# Nanobody variants against a DUF4326 protein

The target was a DUF4326 domain-containing protein from Enterobacterales.

Target sequence: MNNLLVIYHEDFLCYEKLKRKIKNITINMDDFKITTTHDKRGILLRLSTEITFELNIVKEVNLNDISHSIIFNCFNEYDEIITEIKEKNIPIRIINLKLAKAINIKGTTFGKGSSETYEYIGRGSKWGNPYSMYENGDDRDEVIRKFKYDFDFDKFLNVKKEDFIHLKGKKLGCFCNPQACHGDVIADYLNSLDDGE

Starting nanobody, numbered sequentially rather than by an antibody scheme: EVQLVESGGGLVQPGGSLTLSCAASGSVSNINIMAWYRQAPGKKRELVAGIYDSGVAGYADSVKGRFTISRDNAKNSVYLQMNSLRAEDTAVYYCAVQKDSYRGRWHWGQGTLVTVSS

Folding the sequences together gives this model.
């Protein structure tokens, strides 16, 4: 029985890319299972509605049970298991992702600027959340919900939804992480886009 | 041994609503996924919706926006709210659960019939 290890970075949200890569690696498998350590975004559960396989969520991977592997990788977070897979001569496909991520820039050398790999998205930028916790009694969840609504329906006065595509793959700097912020809304959108590869 | 009891199936007109329920009993520790599958005559059994113990849910595209899965971990129960029902939703609906202790072993209910017709 073919047992495909699938690990994806939890910020990876593009269902169509995940489906395409898994269909490719399994094209000659009549019957297979998928083993993973998490499906926090539910995209493997969704895939099982389109492709027949047994989905196994395990706390620890036993590589002796694995016949093939695919890792949707970012931020060098899987180097240890990639090394273990290679040492056991298990076939591996590594898909390197360019994911956006909101970061807290307090105490760092990141500023209120822009580069190929970084964008300031906080107060005073065109990417900032126009809603304030200090107005209308809104808590953090409510200001983020209002931002998400305007983002989803292209309601901002000075920026269009398509303008945010320039932020794909960048670190998105603000002062609200680790608490939830509008940068998470932006990052989730960007990380859901299919690059066609 | 896990036992699953479904309820809530029946006959409904197009555009109508039903709520399916499933209660798990017996060896109910470590249930990771609770799910609803369906099988129409002459079709393969397909996953309709699933939900992790964390509350993360997945839906087939054909039901997204119309069906909502939820679970009550204290009661070991899973629910499927079905709205805006269509003739193509006619099927036997199966409750299924997966425990995480033995490589995702699935346990199945007996099924409940949902018929959507005018």

All structures and binding effects here are model predictions, and experiments might show otherwise.

## CDR2 and the middle of CDR3

The first design combined V to I at position 56, Y to Q at position 59 and R to H at position 103, and the modelled interface improved. In CDR2, V56 had only grazed target K40, R41 and G42, whereas I56 packed against R41. Binder Q59 made a backbone hydrogen bond to target T49, which the tyrosine had merely brushed. In CDR3, H103 stayed as peripheral as the arginine, although neighbouring Y102 gained packing against target E60. No substitution could be credited individually, and all three entered the template, the best design so far.

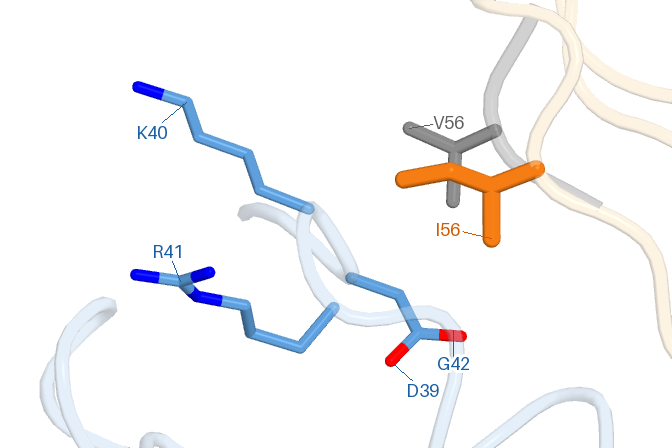
V to I at position 56 near target D39, K40, R41 and G42, with the old side chain gray, the new one orange and target residues blue. In every panel, a dashed line is a polar contact in that particular model; the discussion ignores those that don't recur across predictions.

With S to D at position 101, predicted affinity increased. The serine had lain loosely along target I57, V58 and K59, while the aspartate's backbone hydrogen-bonded to that of K59. Because the bond joined two main chains, the side chain may have helped indirectly, by favoring a suitable loop shape. D101 joined the template.

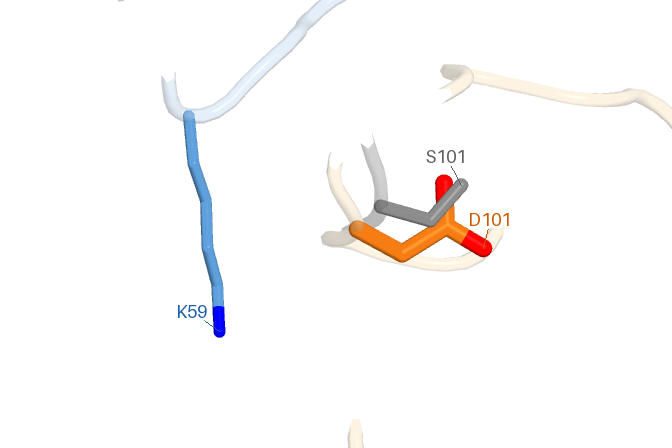
S to D at position 101, beside target K59.

Combining I to V at position 56, Q to Y at position 59 and D to S at position 101 made the modelled interaction weaker. Both CDR2 positions had only light contacts in the current template, and these were unchanged. Binder S101 lost the backbone bond to target K59, the likeliest cause of the decline. The template was retained.

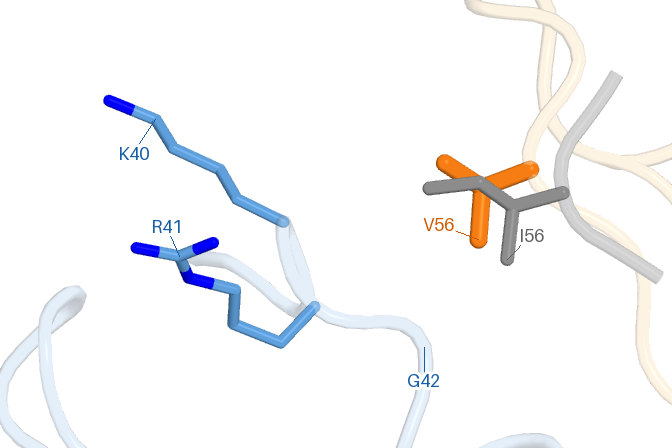
I to V at position 56, near target K40, R41 and G42.

## Side-chain size in CDR2 and CDR3

A design with G to F at position 50, Y to W at position 52 and G to W at position 104 was predicted to be severely damaging. It had no reliable pose from which to read new contacts. In the template, binder Y52 hydrogen-bonded to target D39 and packed against D39, L45 and I57, while both glycines lay just within reach of the target. The larger rings may not have fitted, but their effects could not be separated.

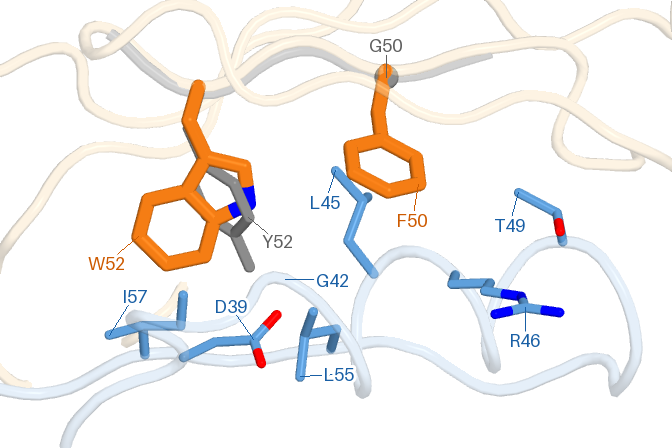
Y to W at position 52 and G to F at position 50, overlaid on the template's pose near target D39, L45 and I57.

The next design carried I to W at position 56, D to E at position 100 and G to A at position 104, and predicted affinity decreased sharply. Each new residue turned a glancing contact into packing: W56 with target R41 and G42, E100 with target K59, and A104 with target N56. These contacts did not explain the loss, and none of the substitutions was kept.

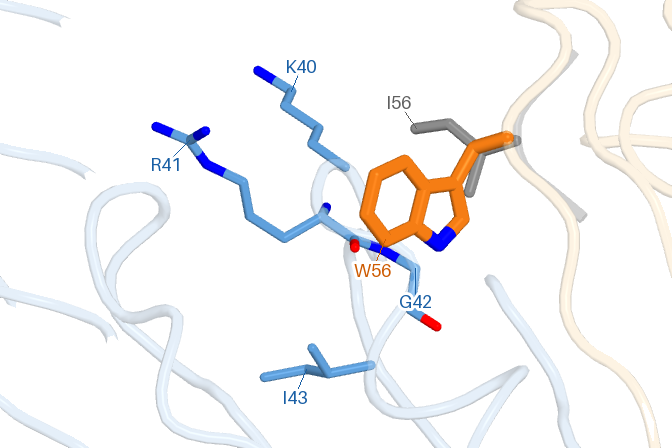
I to W at position 56, beside target K40, R41, G42 and I43.

On its own, I to V at position 56 was predicted to be harmless. Valine skimmed target K40, R41 and G42 as isoleucine had, losing only a faint contact with L45. The extra carbon therefore seemed to contribute little, though the template kept I56.

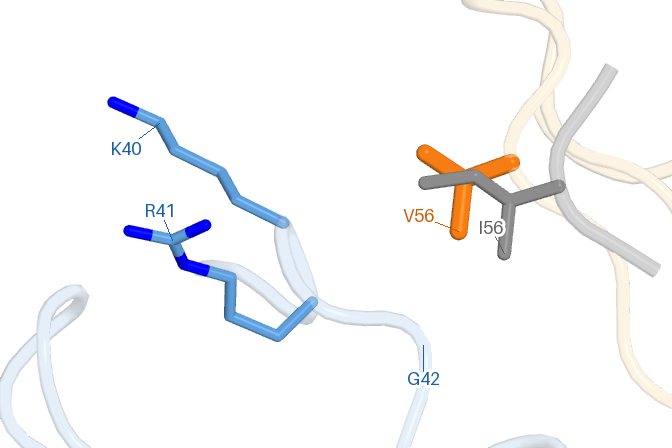
I to V at position 56, facing target K40, R41 and G42.

I to W at position 56, also alone, made the modelled interaction much weaker. Isoleucine's light contact with the target's K40 to G42 loop gave way to a complex that could not be modelled with confidence. The site appeared to suit a modest branched side chain better than an indole ring, which could also account for the earlier loss in the combination containing W56.

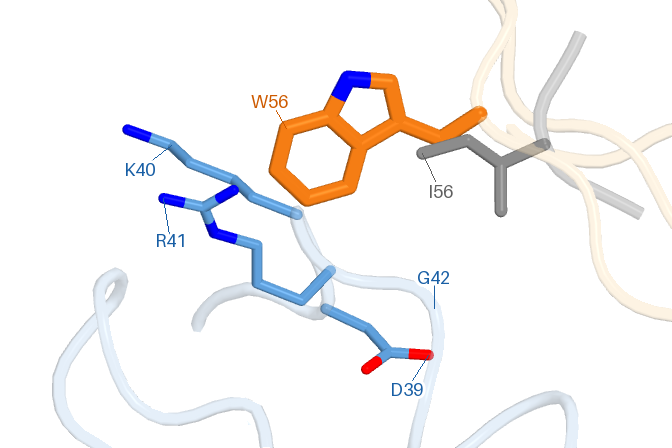
I to W at position 56, near target D39, K40, R41 and G42.

Together, G to A at position 50, D to L at position 100 and Y to R at position 102 left predicted affinity about the same. Binder A50 settled against target L45, and binder L100 against target I57, V58 and K59, where contact had been sparse. Binder R102 replaced the tyrosine's packing against target E60 with a salt bridge. The added contacts brought no net benefit, for reasons that were unclear, and the template stayed as it was.

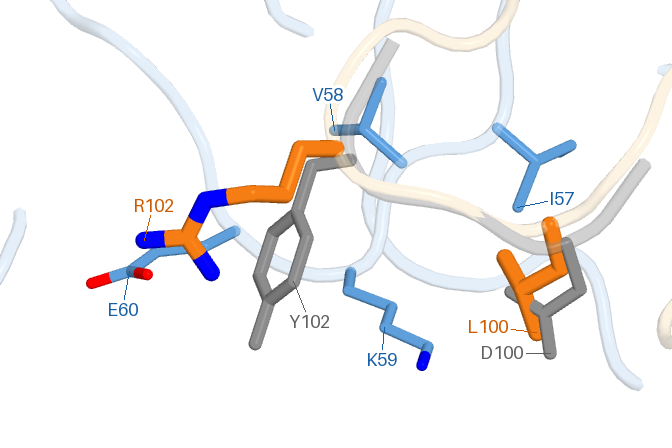
D to L at position 100 and Y to R at position 102, along target I57 to E60.

## Around target D39 and the E54 to V58 strand

Y to R at position 52 was predicted to be very harmful. No dependable pose emerged once the tyrosine's hydrogen bond to target D39 and its packing against L45 and I57 were removed. Arginine could in principle pair with an aspartate, but its flexible, charged side chain was probably a poor replacement for a ring against those hydrophobic residues.

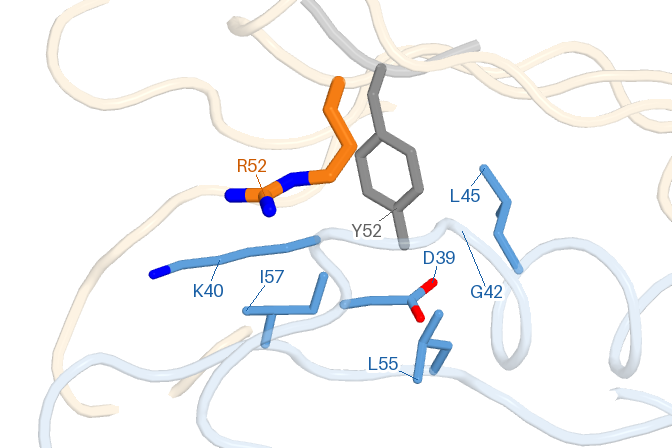
Y to R at position 52, with target residues including D39, L45 and I57.

After G to L at position 104, the modelled interface deteriorated greatly. The glycine had lightly touched target N56, I57 and V58, and the leucine variant could not be placed reliably. CDR3 may need glycine's small size or backbone freedom here, a reading consistent with the combinations containing alanine or tryptophan at this position.

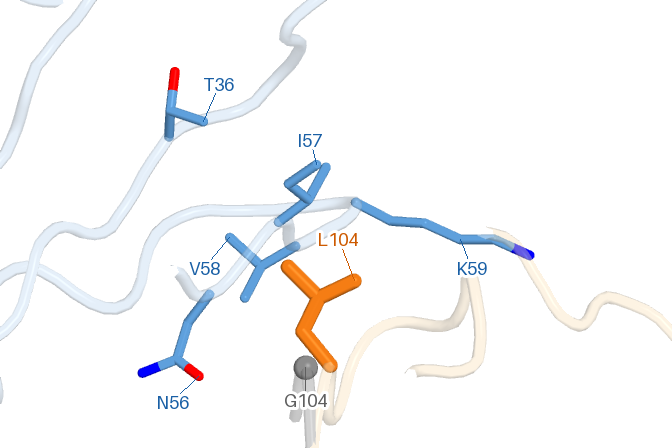
G to L at position 104, overlaid on the template's pose near target N56, I57 and V58.

Q to A at position 98 decreased predicted affinity steeply. The glutamine had hydrogen-bonded to the backbone of target L55 and I57, whereas alanine made no persistent contact. An amide can both donate and accept hydrogen bonds along an exposed strand, and a methyl group presumably left those backbone groups without a partner.

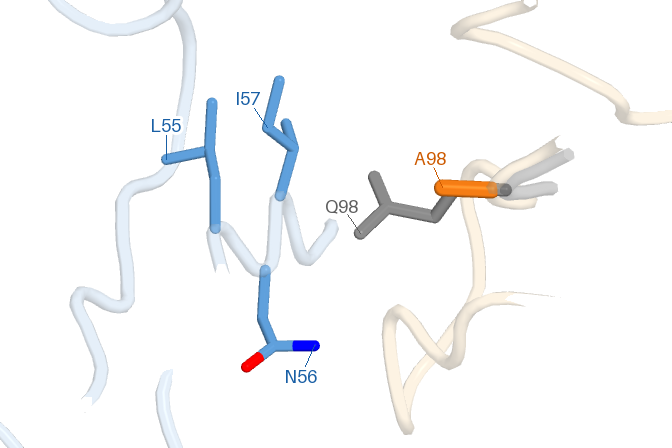
Q to A at position 98, opposite target L55, N56 and I57.

When N to W at position 32, Q to L at position 98 and D to M at position 101 were combined, the modelled interaction became far weaker. The pose was too uncertain to interpret. In the template, N32 of CDR1 had only brushed target I57, while binder Q98 and D101 both bonded to the target's backbone. Leucine, like alanine, lacks the side-chain amide, so position 98 was a plausible cause, though the others may have contributed.

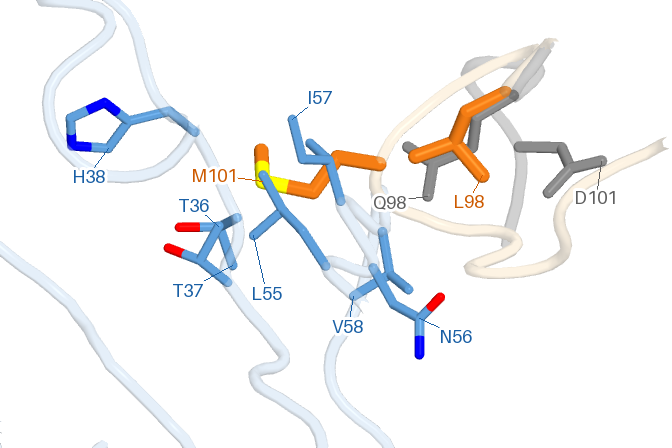
Q to L at position 98 and D to M at position 101, overlaid on the template's pose near target T36 to H38 and L55 to V58.

## CDR3 along target E54 to E60

D to E at position 101 was predicted to be highly damaging. The backbone bond to target K59 disappeared, leaving loose contacts with I57, V58 and K59, much as with serine. Negative charge alone was evidently insufficient, and aspartate's shorter reach may have been what held the loop in position.

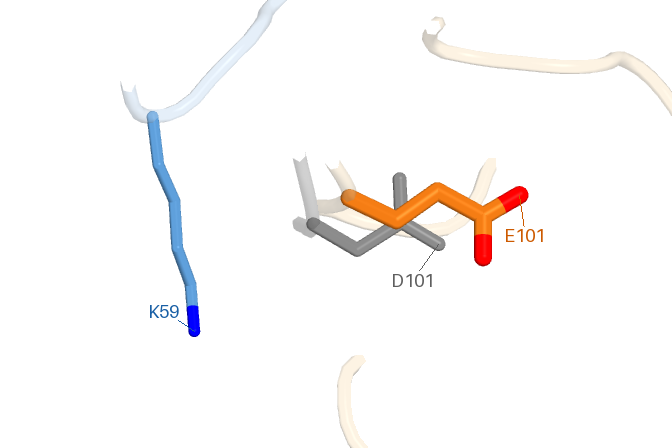
D to E at position 101, beside target K59.

With W to I at position 106, the modelled interface deteriorated markedly. The tryptophan had packed against target E54 and hydrogen-bonded to the backbone of target L55. Isoleucine preserved only the packing, suggesting that the indole mattered as a hydrogen-bond donor as well as a broad surface.

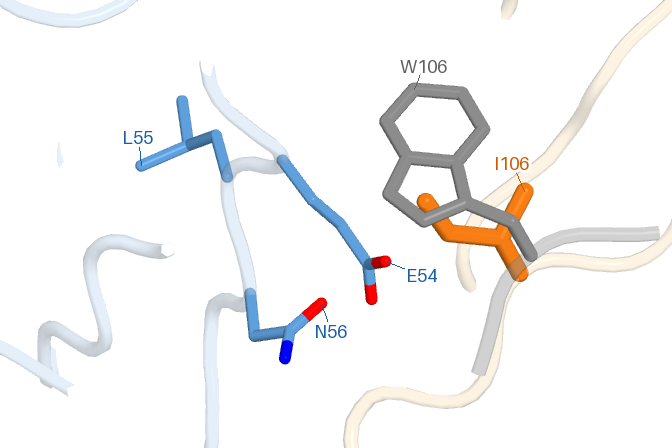
W to I at position 106, next to target E54, L55 and N56.

A design joining D to K at position 100, D to E at position 101 and W to R at position 106 showed a large decrease in predicted affinity. Binder K100 gained packing against target I57 and V58, and binder R106 still lay against target E54. However, hydrogen bonds from binder positions 101, 106 and 98 to the backbone of target K59, L55 and I57, respectively, were lost. Since Q98 itself was unchanged, the disturbance seemed to have spread along CDR3.

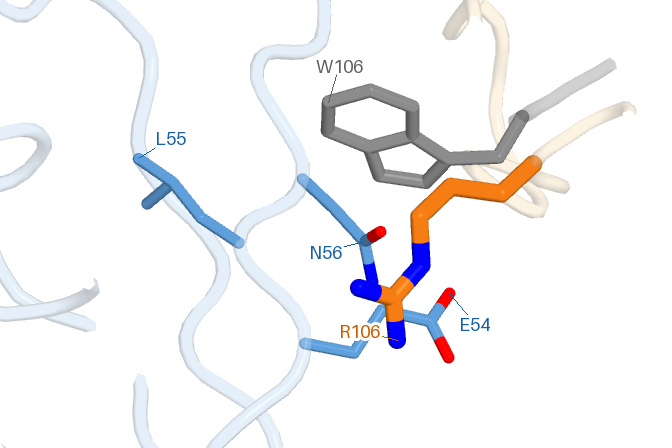
W to R at position 106, near target E54, L55 and N56.

Y to N at position 102 was predicted to be tolerated, with no appreciable change. The tyrosine had rested against target E60, while asparagine only skirted V58, K59 and E60. That packing appeared dispensable, in keeping with the neutral combination containing R102. The template remained the design that had introduced D101.

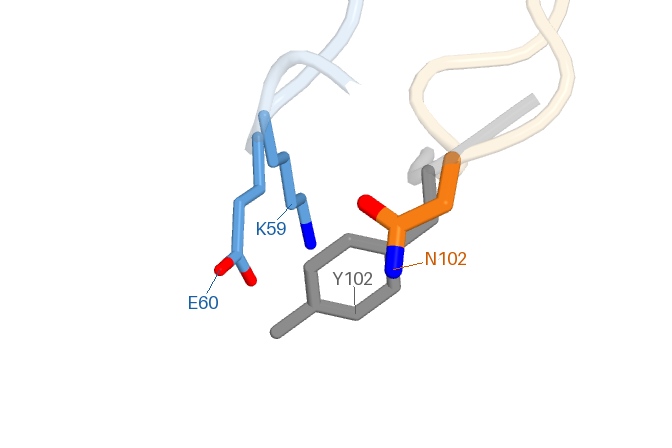
Y to N at position 102, beside target K59 and E60.

## CDR2 at the target helix

G to A at position 58 made the modelled interaction stronger. Glycine had scarcely reached target L45 and T49, whereas alanine packed against L45 and R46 in the helix, its methyl group probably filling a small gap. Elsewhere, binder G104 gained a backbone hydrogen bond to target N56, perhaps through a small shift in how the nanobody sat. A58 was carried forward.

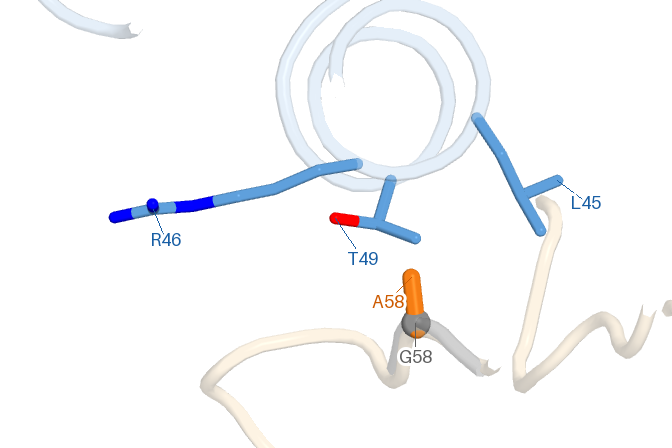
G to A at position 58, facing target L45, R46 and T49.

## The whole interface

The best design overall carried I56, A58, Q59, D101 and H103. Its interface was modelled with confidence, and its predicted affinity was far above that of the starting nanobody.

Best sequence: EVQLVESGGGLVQPGGSLTLSCAASGSVSNINIMAWYRQAPGKKRELVAGIYDSGIAAQADSVKGRFTISRDNAKNSVYLQMNSLRAEDTAVYYCAVQKDDYHGRWHWGQGTLVTVSS

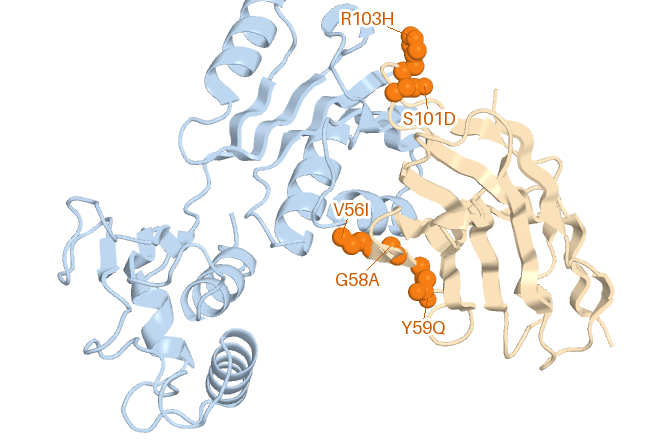
The final complex, with the target pale blue, the binder pale orange and side chains that differ from the start as orange spheres.

The predictions favored a binder that hydrogen-bonded along the target's strand: glutamine at 98 to the backbone of target I57, tryptophan at 106 to that of target L55, and glycine at 104 through its own backbone to target N56. They preferred aspartate at 101 to serine or glutamate, although its bond to target K59 was not evident in the final model. In CDR2, they favored tyrosine at 52, spanning target D39, L45 and I57, and alanine at 58 against the helix. Framework L47 packed against target S48 and T49, and framework D61 sat near the like charge of target E50, but neither was varied.

Binder position 56 accepted valine or isoleucine, and position 102 did not need a ring. The predictions disfavored tryptophan at 56, arginine at 52, bulk at 104 and, even where packing increased, the loss of hydrogen bonds to the target's backbone.